Shaping a minibinder against an acyl carrier protein

A methionine side chain stands out from a helix of the target, an acyl carrier protein from Pseudonocardiaceae, with isoleucines and glutamates nearby. A 68-residue minibinder meets this partly greasy, partly acidic surface with its second and third helices. All structures here are computed, and every statement about binding is a prediction from the modelled interface, not a measurement.

Target sequence: MEDQVERIRAVISRVLGVEPERVGPDTSFLAELGADSMMLIELLANLEIEYDIEVDESELAHLVDLRSVLDVLARARQA

Starting binder sequence: PSAPELIERFDELVGRLPEVYEEKDVDAEAIDQFVGNVYDFIEQKSVKTPISLRTLQKAVRVLAMILQ

Modelled complex:
């Protein structure tokens, strides 16, 4: 189901304060959506809460677009 | 939690970090800048959307990575 992708897009949209339509799979959070380091840290924490998982903070460097967030979550949920 | 409570919790978590940065030539300005950014972020969040304790814990772990 594509519900997971839309659920994650909604979290990103809420945390970064942008319209969901702006969150494309390859759209850079930092370069295109105006995110900063604290927003990305907040995003990681919100994803952990949303899915009741723990994600290593070294993965923060990989939270660069929607596609990458999906990959991080897939790895974290398989553990 | 209110902003003062979150700031106090952050300070407590930072104080638990190992003393390794005192044994290394760490860029104190970079550390102060990051800590300041955390304080600013906490104070700027509205009451309706306060940051979670988990966000603070992650920020402390990021600081620990910088110190390594």
């Amino acid at each position: 189901m594509e519900d997971q992708v839309e659920r994650i897009r909604a979290v990103i949209s809420r945390v970064l304060g942008v319209e969901p339509e702006r969150v494309g799979p390859d759209t850079s959070f930092l370069a295109e959506l105006g995110a900063d380091s604290m927003m990305l840290i907040e995003l990681l924490a919100n994803l952990e809460i949303e899915y009741d998982i723990e994600v290593d903070e070294s993965e923060l460097a990989h939270l660069v677009d929607l596609r990458s967030v999906l990959d991080v979550l897939a790895r974290a949920r398989q553990a | 939690p209110s902003a003062p409570e979150l700031i106090e919790r952050f300070d407590e978590l930072v104080g638990r970090l190992p003393e390794v940065y005192e044994e290394k030539d760490v860029d104190a300005e970079a550390i102060d800048q990051f800590v300041g950014n955390v304080y600013d972020f906490i104070e700027q969040k509205s009451v309706k959307t306060p940051i979670s304790l988990r966000t603070l814990q992650k920020a402390v772990r990021v600081l620990a990575m910088i110190l390594q």

At the start, the binder's second helix lays Phe34, Val38 and Phe41 across the target's Met38 and Ile41. The binder's Lys45, Arg54, Lys58 and Arg61 form salt bridges with target glutamates. Each mutant alters the binder and is compared with the working design, the best version so far.

Q: What does R61K do in the third helix?

A: Predicted binding stays about the same. Arg61 lies against the target's Glu57 and pairs with its charge. Lysine still touches Glu57 but forms its salt bridge with the target's Glu54, so one charge pair seems to stand in for another. The working design keeps arginine.

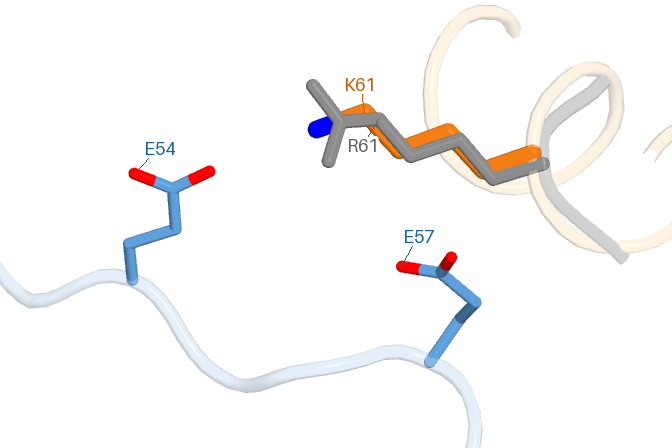
R61K beside the target's Glu54 and Glu57, with the old side chain in gray, the new one in orange and target residues in blue. In every panel, a dashed line is a polar contact in that particular model; the discussion ignores those that don't recur across predictions.

Q: How does T55Y, earlier in the same helix, fare?

A: This mutant is predicted to bind worse. Thr55 rests against the target's Glu42, whereas with tyrosine the binder cannot be placed reliably. The ring may be too bulky for this spot, and threonine stays.

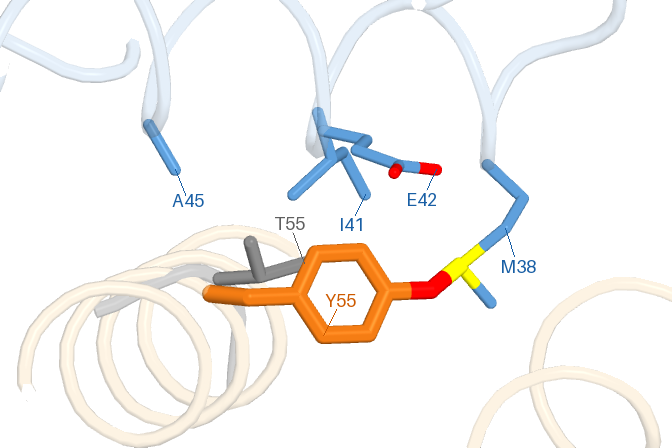
T55Y with the target's Met38, Ile41, Glu42 and Ala45.

Q: What happens with F41I in the second helix?

A: It underperforms in silico and is dropped. The binder's Phe41 spans the target's Met38 and Glu42. The mutant has no dependable modelled arrangement, but a shorter, branched side chain plausibly covers that surface less well than a flat ring.

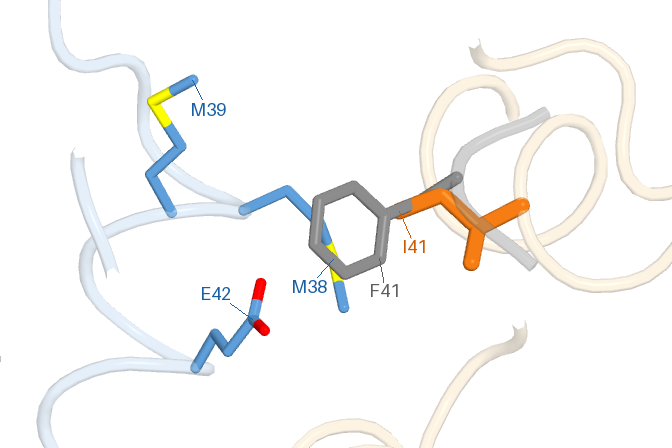
F41I near the target's Met38, Met39 and Glu42.

Q: What about F41M together with A59Y?

A: The pair is predicted to weaken binding, and neither change is kept. A flexible chain replaces the ring over the target's Met38 and Glu42, while a large ring replaces the third helix's Ala59, which only grazes the target's Ile41. The resulting placement is uncertain, and either change could be responsible.

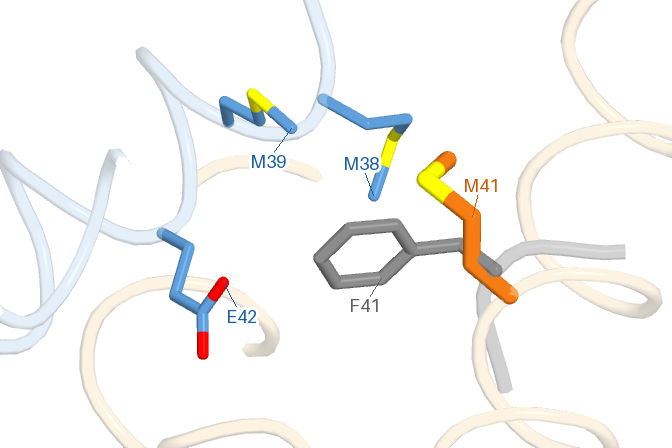
F41M laid onto the earlier design's pose, with the target's Met38, Met39 and Glu42.

Q: How does M65N, near the binder's C-terminus, compare?

A: It is a poorer predicted binder, so methionine stays. Met65 leans on the target's Glu57 and Ser58. The shorter, polar asparagine may give up support that this version of the binder needs, although the modelled complex is too uncertain to show it.

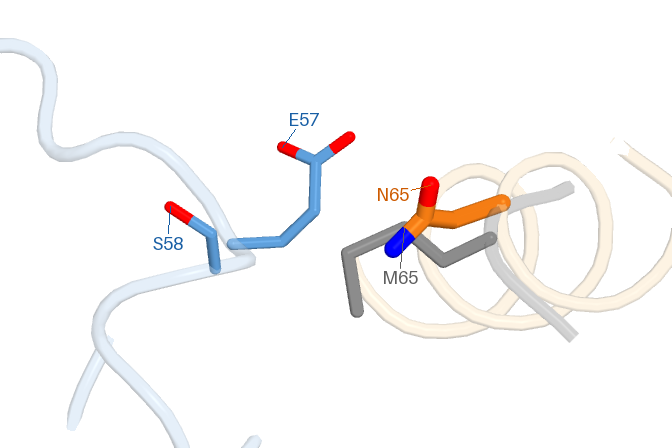
M65N next to the target's Glu57 and Ser58.

Q: What does T55N do?

A: The modelled interaction gets weaker, and the change is set aside. Asparagine is polar like threonine but reaches farther, so it may fit less easily against the target's Glu42. No trustworthy pose is available to check this.

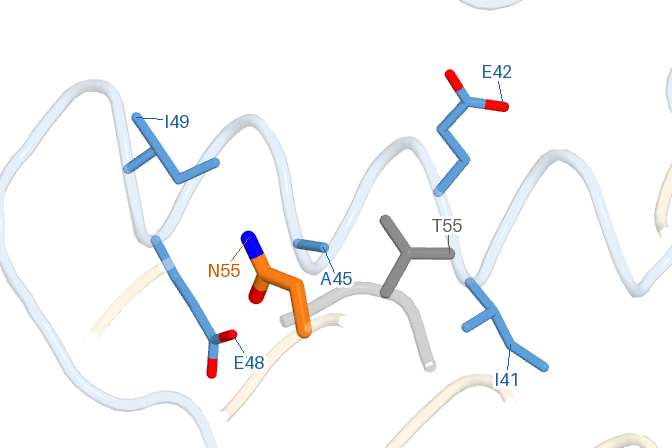
T55N among the target's Ile41, Glu42, Ala45, Glu48 and Ile49.

Q: What follows from V20L in the first helix, combined with S46G in a loop?

A: This mutant is predicted to bind far better and becomes the working design. Neither position keeps up a contact with the target, before or after. Elsewhere, however, the binder's Ile51 now meets the target's Ile49, and the binder's Ala59 meets the target's Met38. Leucine might fill out the binder's core, or glycine might ease the turn between the contacting helices. The effect appears indirect and cannot be assigned to either change alone.

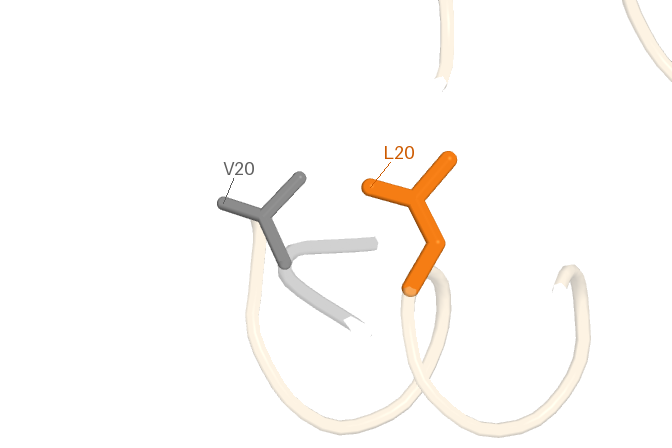
V20L with the old binder laid onto the new pose, and no target residue near enough to draw.

Q: How does F41W fare in this working design?

A: It is predicted to bind worse. Tryptophan keeps phenylalanine's contact with the target's Met38 and adds a hydrogen bond to the target's Glu42. Yet the binder's Lys58 loses packing against the target's Ala45 and Glu57, and the binder's Val62 also parts from Glu57. The larger ring may shift the neighbouring helix, so a local gain comes at a wider cost. Phe41 stays.

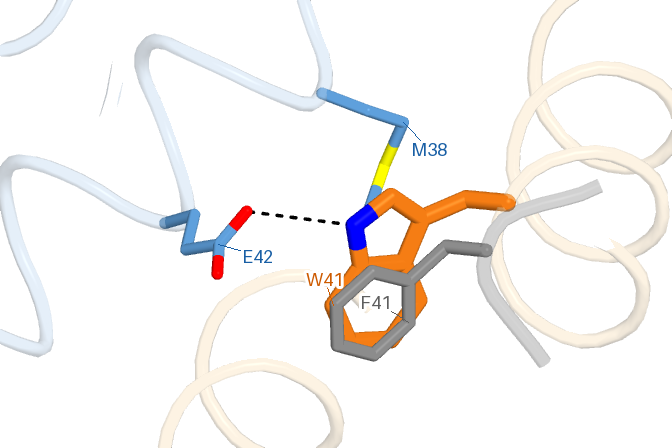
F41W against the target's Met38 and Glu42.

Q: What does M65N do with Leu20 and Gly46 present in the binder?

A: The modelled interaction is essentially unchanged, and methionine is retained. Met65 lies along the target's Glu57 and Ser58, while asparagine only brushes Glu57. Since the same change hurts the starting design, this contact probably matters less once the rest of the interface is better seated.

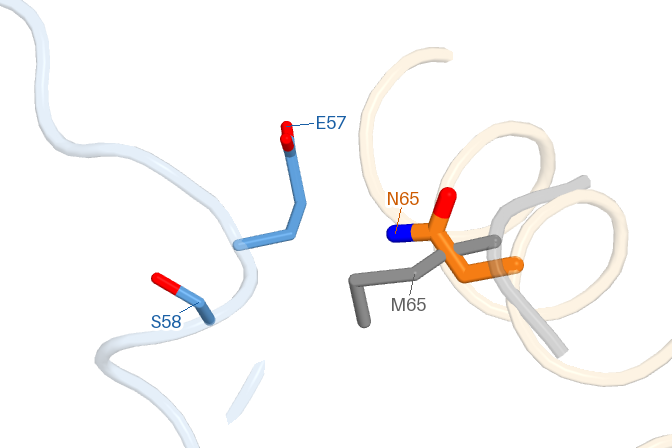
M65N with the target's Glu57 and Ser58.

Q: What about I51E, at the beginning of the third helix?

A: The mutant outperforms the working design in silico and replaces it. Glutamate touches the target's Asn46 and Ile49 just as isoleucine does, so the contacts do not explain the gain. One possibility is that a negative charge suits the start of a helix, where it often steadies the fold.

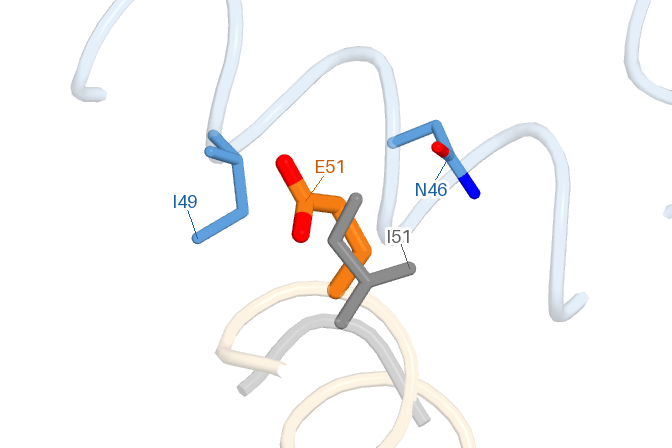
I51E beside the target's Asn46 and Ile49.

Q: What happens when F41K puts a positive charge in the second helix?

A: It is predicted to weaken binding and is not kept. Lysine still touches the target's Met38 and trades the ring's packing on the target's Glu42 for a salt bridge. However, the binder's Lys45 loses its own bridge to that glutamate. The binder's Ala59 also leaves Met38, while its Thr55 gains contact there. The new charge pair seems merely to displace an existing one, at the price of the ring.

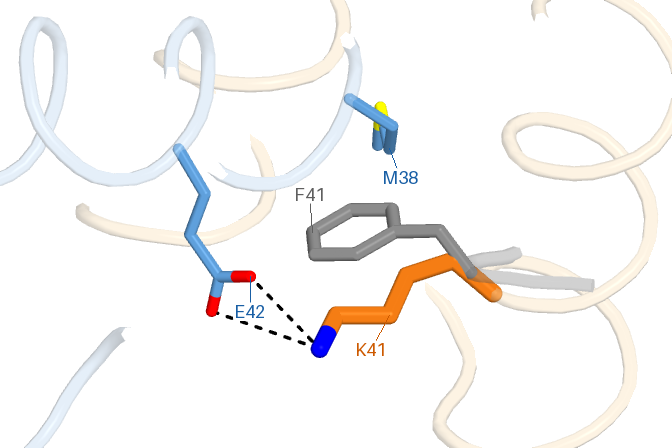
F41K facing the target's Met38 and Glu42.

Q: How does T55A compare?

A: It is a better predicted binder and is carried forward. Alanine keeps threonine's contact with the target's Glu42. The binder's Asn37 moves from the target's Met38 to its Asp36 and hydrogen-bonds to its Ser37, while the binder's Val62 loses touch with the target's Ile41. Taken with the tyrosine and asparagine results, this suggests that a small, helix-friendly residue lets the surfaces settle together.

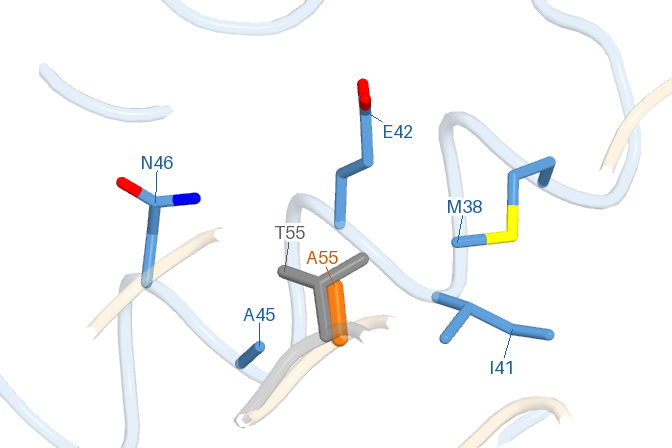
T55A with the target's Met38, Ile41, Glu42, Ala45 and Asn46.

Q: What do L56F and A59L do together in the third helix?

A: The modelled interaction gets far weaker, and both are discarded. Leu56 skims the target's Met38, whereas phenylalanine makes no lasting contact. Leu59 keeps alanine's contact with Met38 and also reaches the target's Ile41, but the binder's Phe34 comes off that isoleucine. The binder's Asn37 leaves the target's Asp36 and Ser37 for Met38. Added bulk may displace the second helix, though the share of each change is unknown.

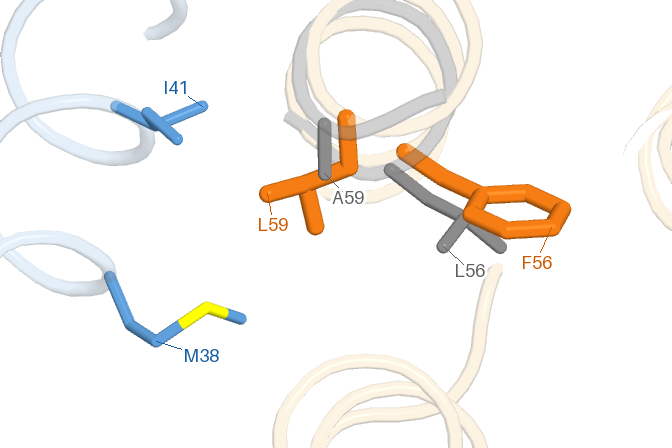
A59L and L56F near the target's Met38 and Ile41.

Q: What about F41N with V62S?

A: This mutant is predicted to bind far worse, so the working design stands. The binder's Phe41 covers the target's Met38 and Glu42, and its Val62, in the third helix, touches the target's Glu57. With smaller polar residues at both positions, no clear binding arrangement emerges. Lost nonpolar packing is a likely cause, but the two effects cannot be separated.

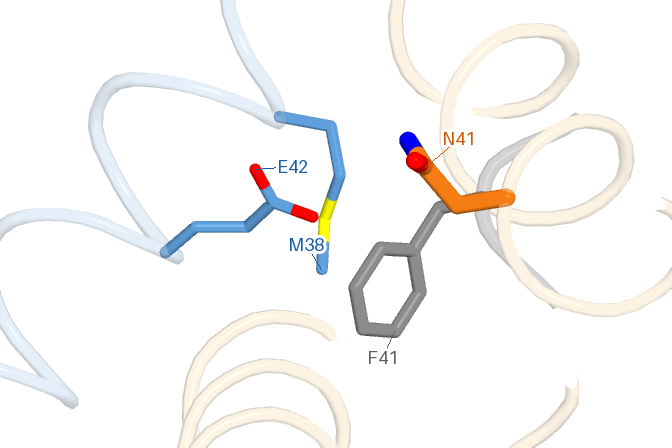
F41N laid onto the earlier design's pose, with the target's Met38 and Glu42.

Q: How do R54M and K58M fare as a pair?

A: They underperform in silico and are left out. In the third helix, Arg54 forms a salt bridge with the target's Glu48, and Lys58 with its Glu48 and Glu57. They also hydrogen-bond to the target's backbone at Ile53 and Val55, respectively. The methionines offer only packing, Met54 against the target's Ala45 and Ile49, and Met58 against its Ile41, Leu44, Ala45 and Glu48. That apparently cannot make up for the pair's lost polar bonds.

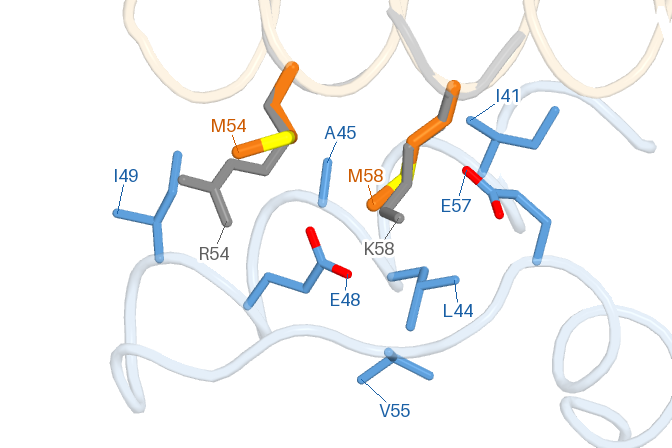
K58M and R54M with the target's Ile41, Leu44, Ala45, Glu48, Ile49, Val55 and Glu57.

Q: What does E51W do?

A: It gives a far poorer predicted binder, and glutamate stays. Tryptophan touches the same target residues, Asn46 and Ile49, so the contacts leave the drop unexplained. With glutamate also ahead of isoleucine, the position may prefer a charged side chain to a greasy one, especially a bulky one.

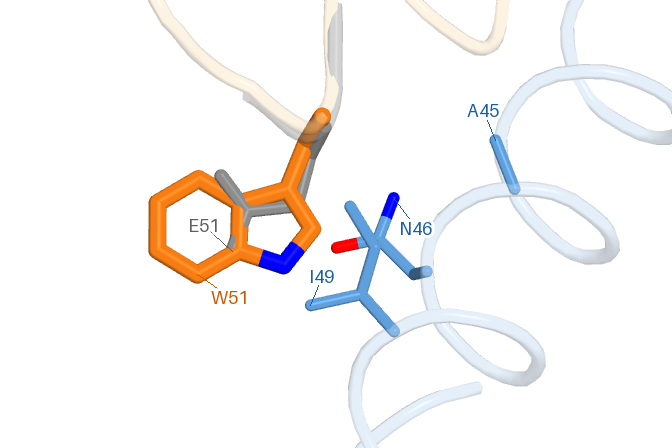
E51W beside the target's Ala45, Asn46 and Ile49.

The best design overall carries V20L, S46G, I51E and T55A, and it is predicted to bind far better than the start, with a confidently modelled interface.

Final binder sequence: PSAPELIERFDELVGRLPELYEEKDVDAEAIDQFVGNVYDFIEQKGVKTPESLRALQKAVRVLAMILQ

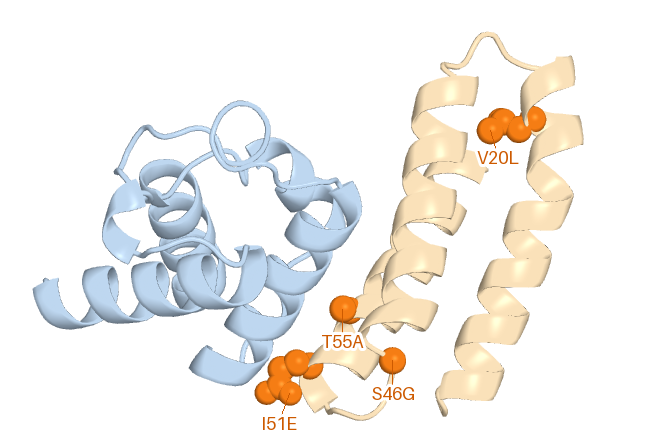
The whole final complex, with the target in pale blue, the binder in pale orange and the side chains that differ from the start as orange spheres.

Against this target, the predictions favor a nonpolar cover for its Met38 and Ile41, supplied by the binder's Phe34, Val38, Phe41 and Ala59. At binder position 41, phenylalanine does better than isoleucine, tryptophan or lysine, even when the replacement adds a polar bond. Beside this patch, the binder's Asn37 hydrogen-bonds to the target's Ser37.

The favored design meets the target's Glu42, Glu48 and Glu57 with long, positive side chains at binder positions 45, 54, 58 and 61, and lysine serves about as well as arginine at 61. The predictions also favor alanine at 55, glutamate at 51 and, away from the contact surface, the binder's Leu20 and Gly46 together. With that pair present, position 65 tolerates asparagine. They argue against larger residues at 55, tryptophan at 51, enlarging 56 and 59 together, making both 41 and 62 small and polar, and removing the charges at 54 and 58 together.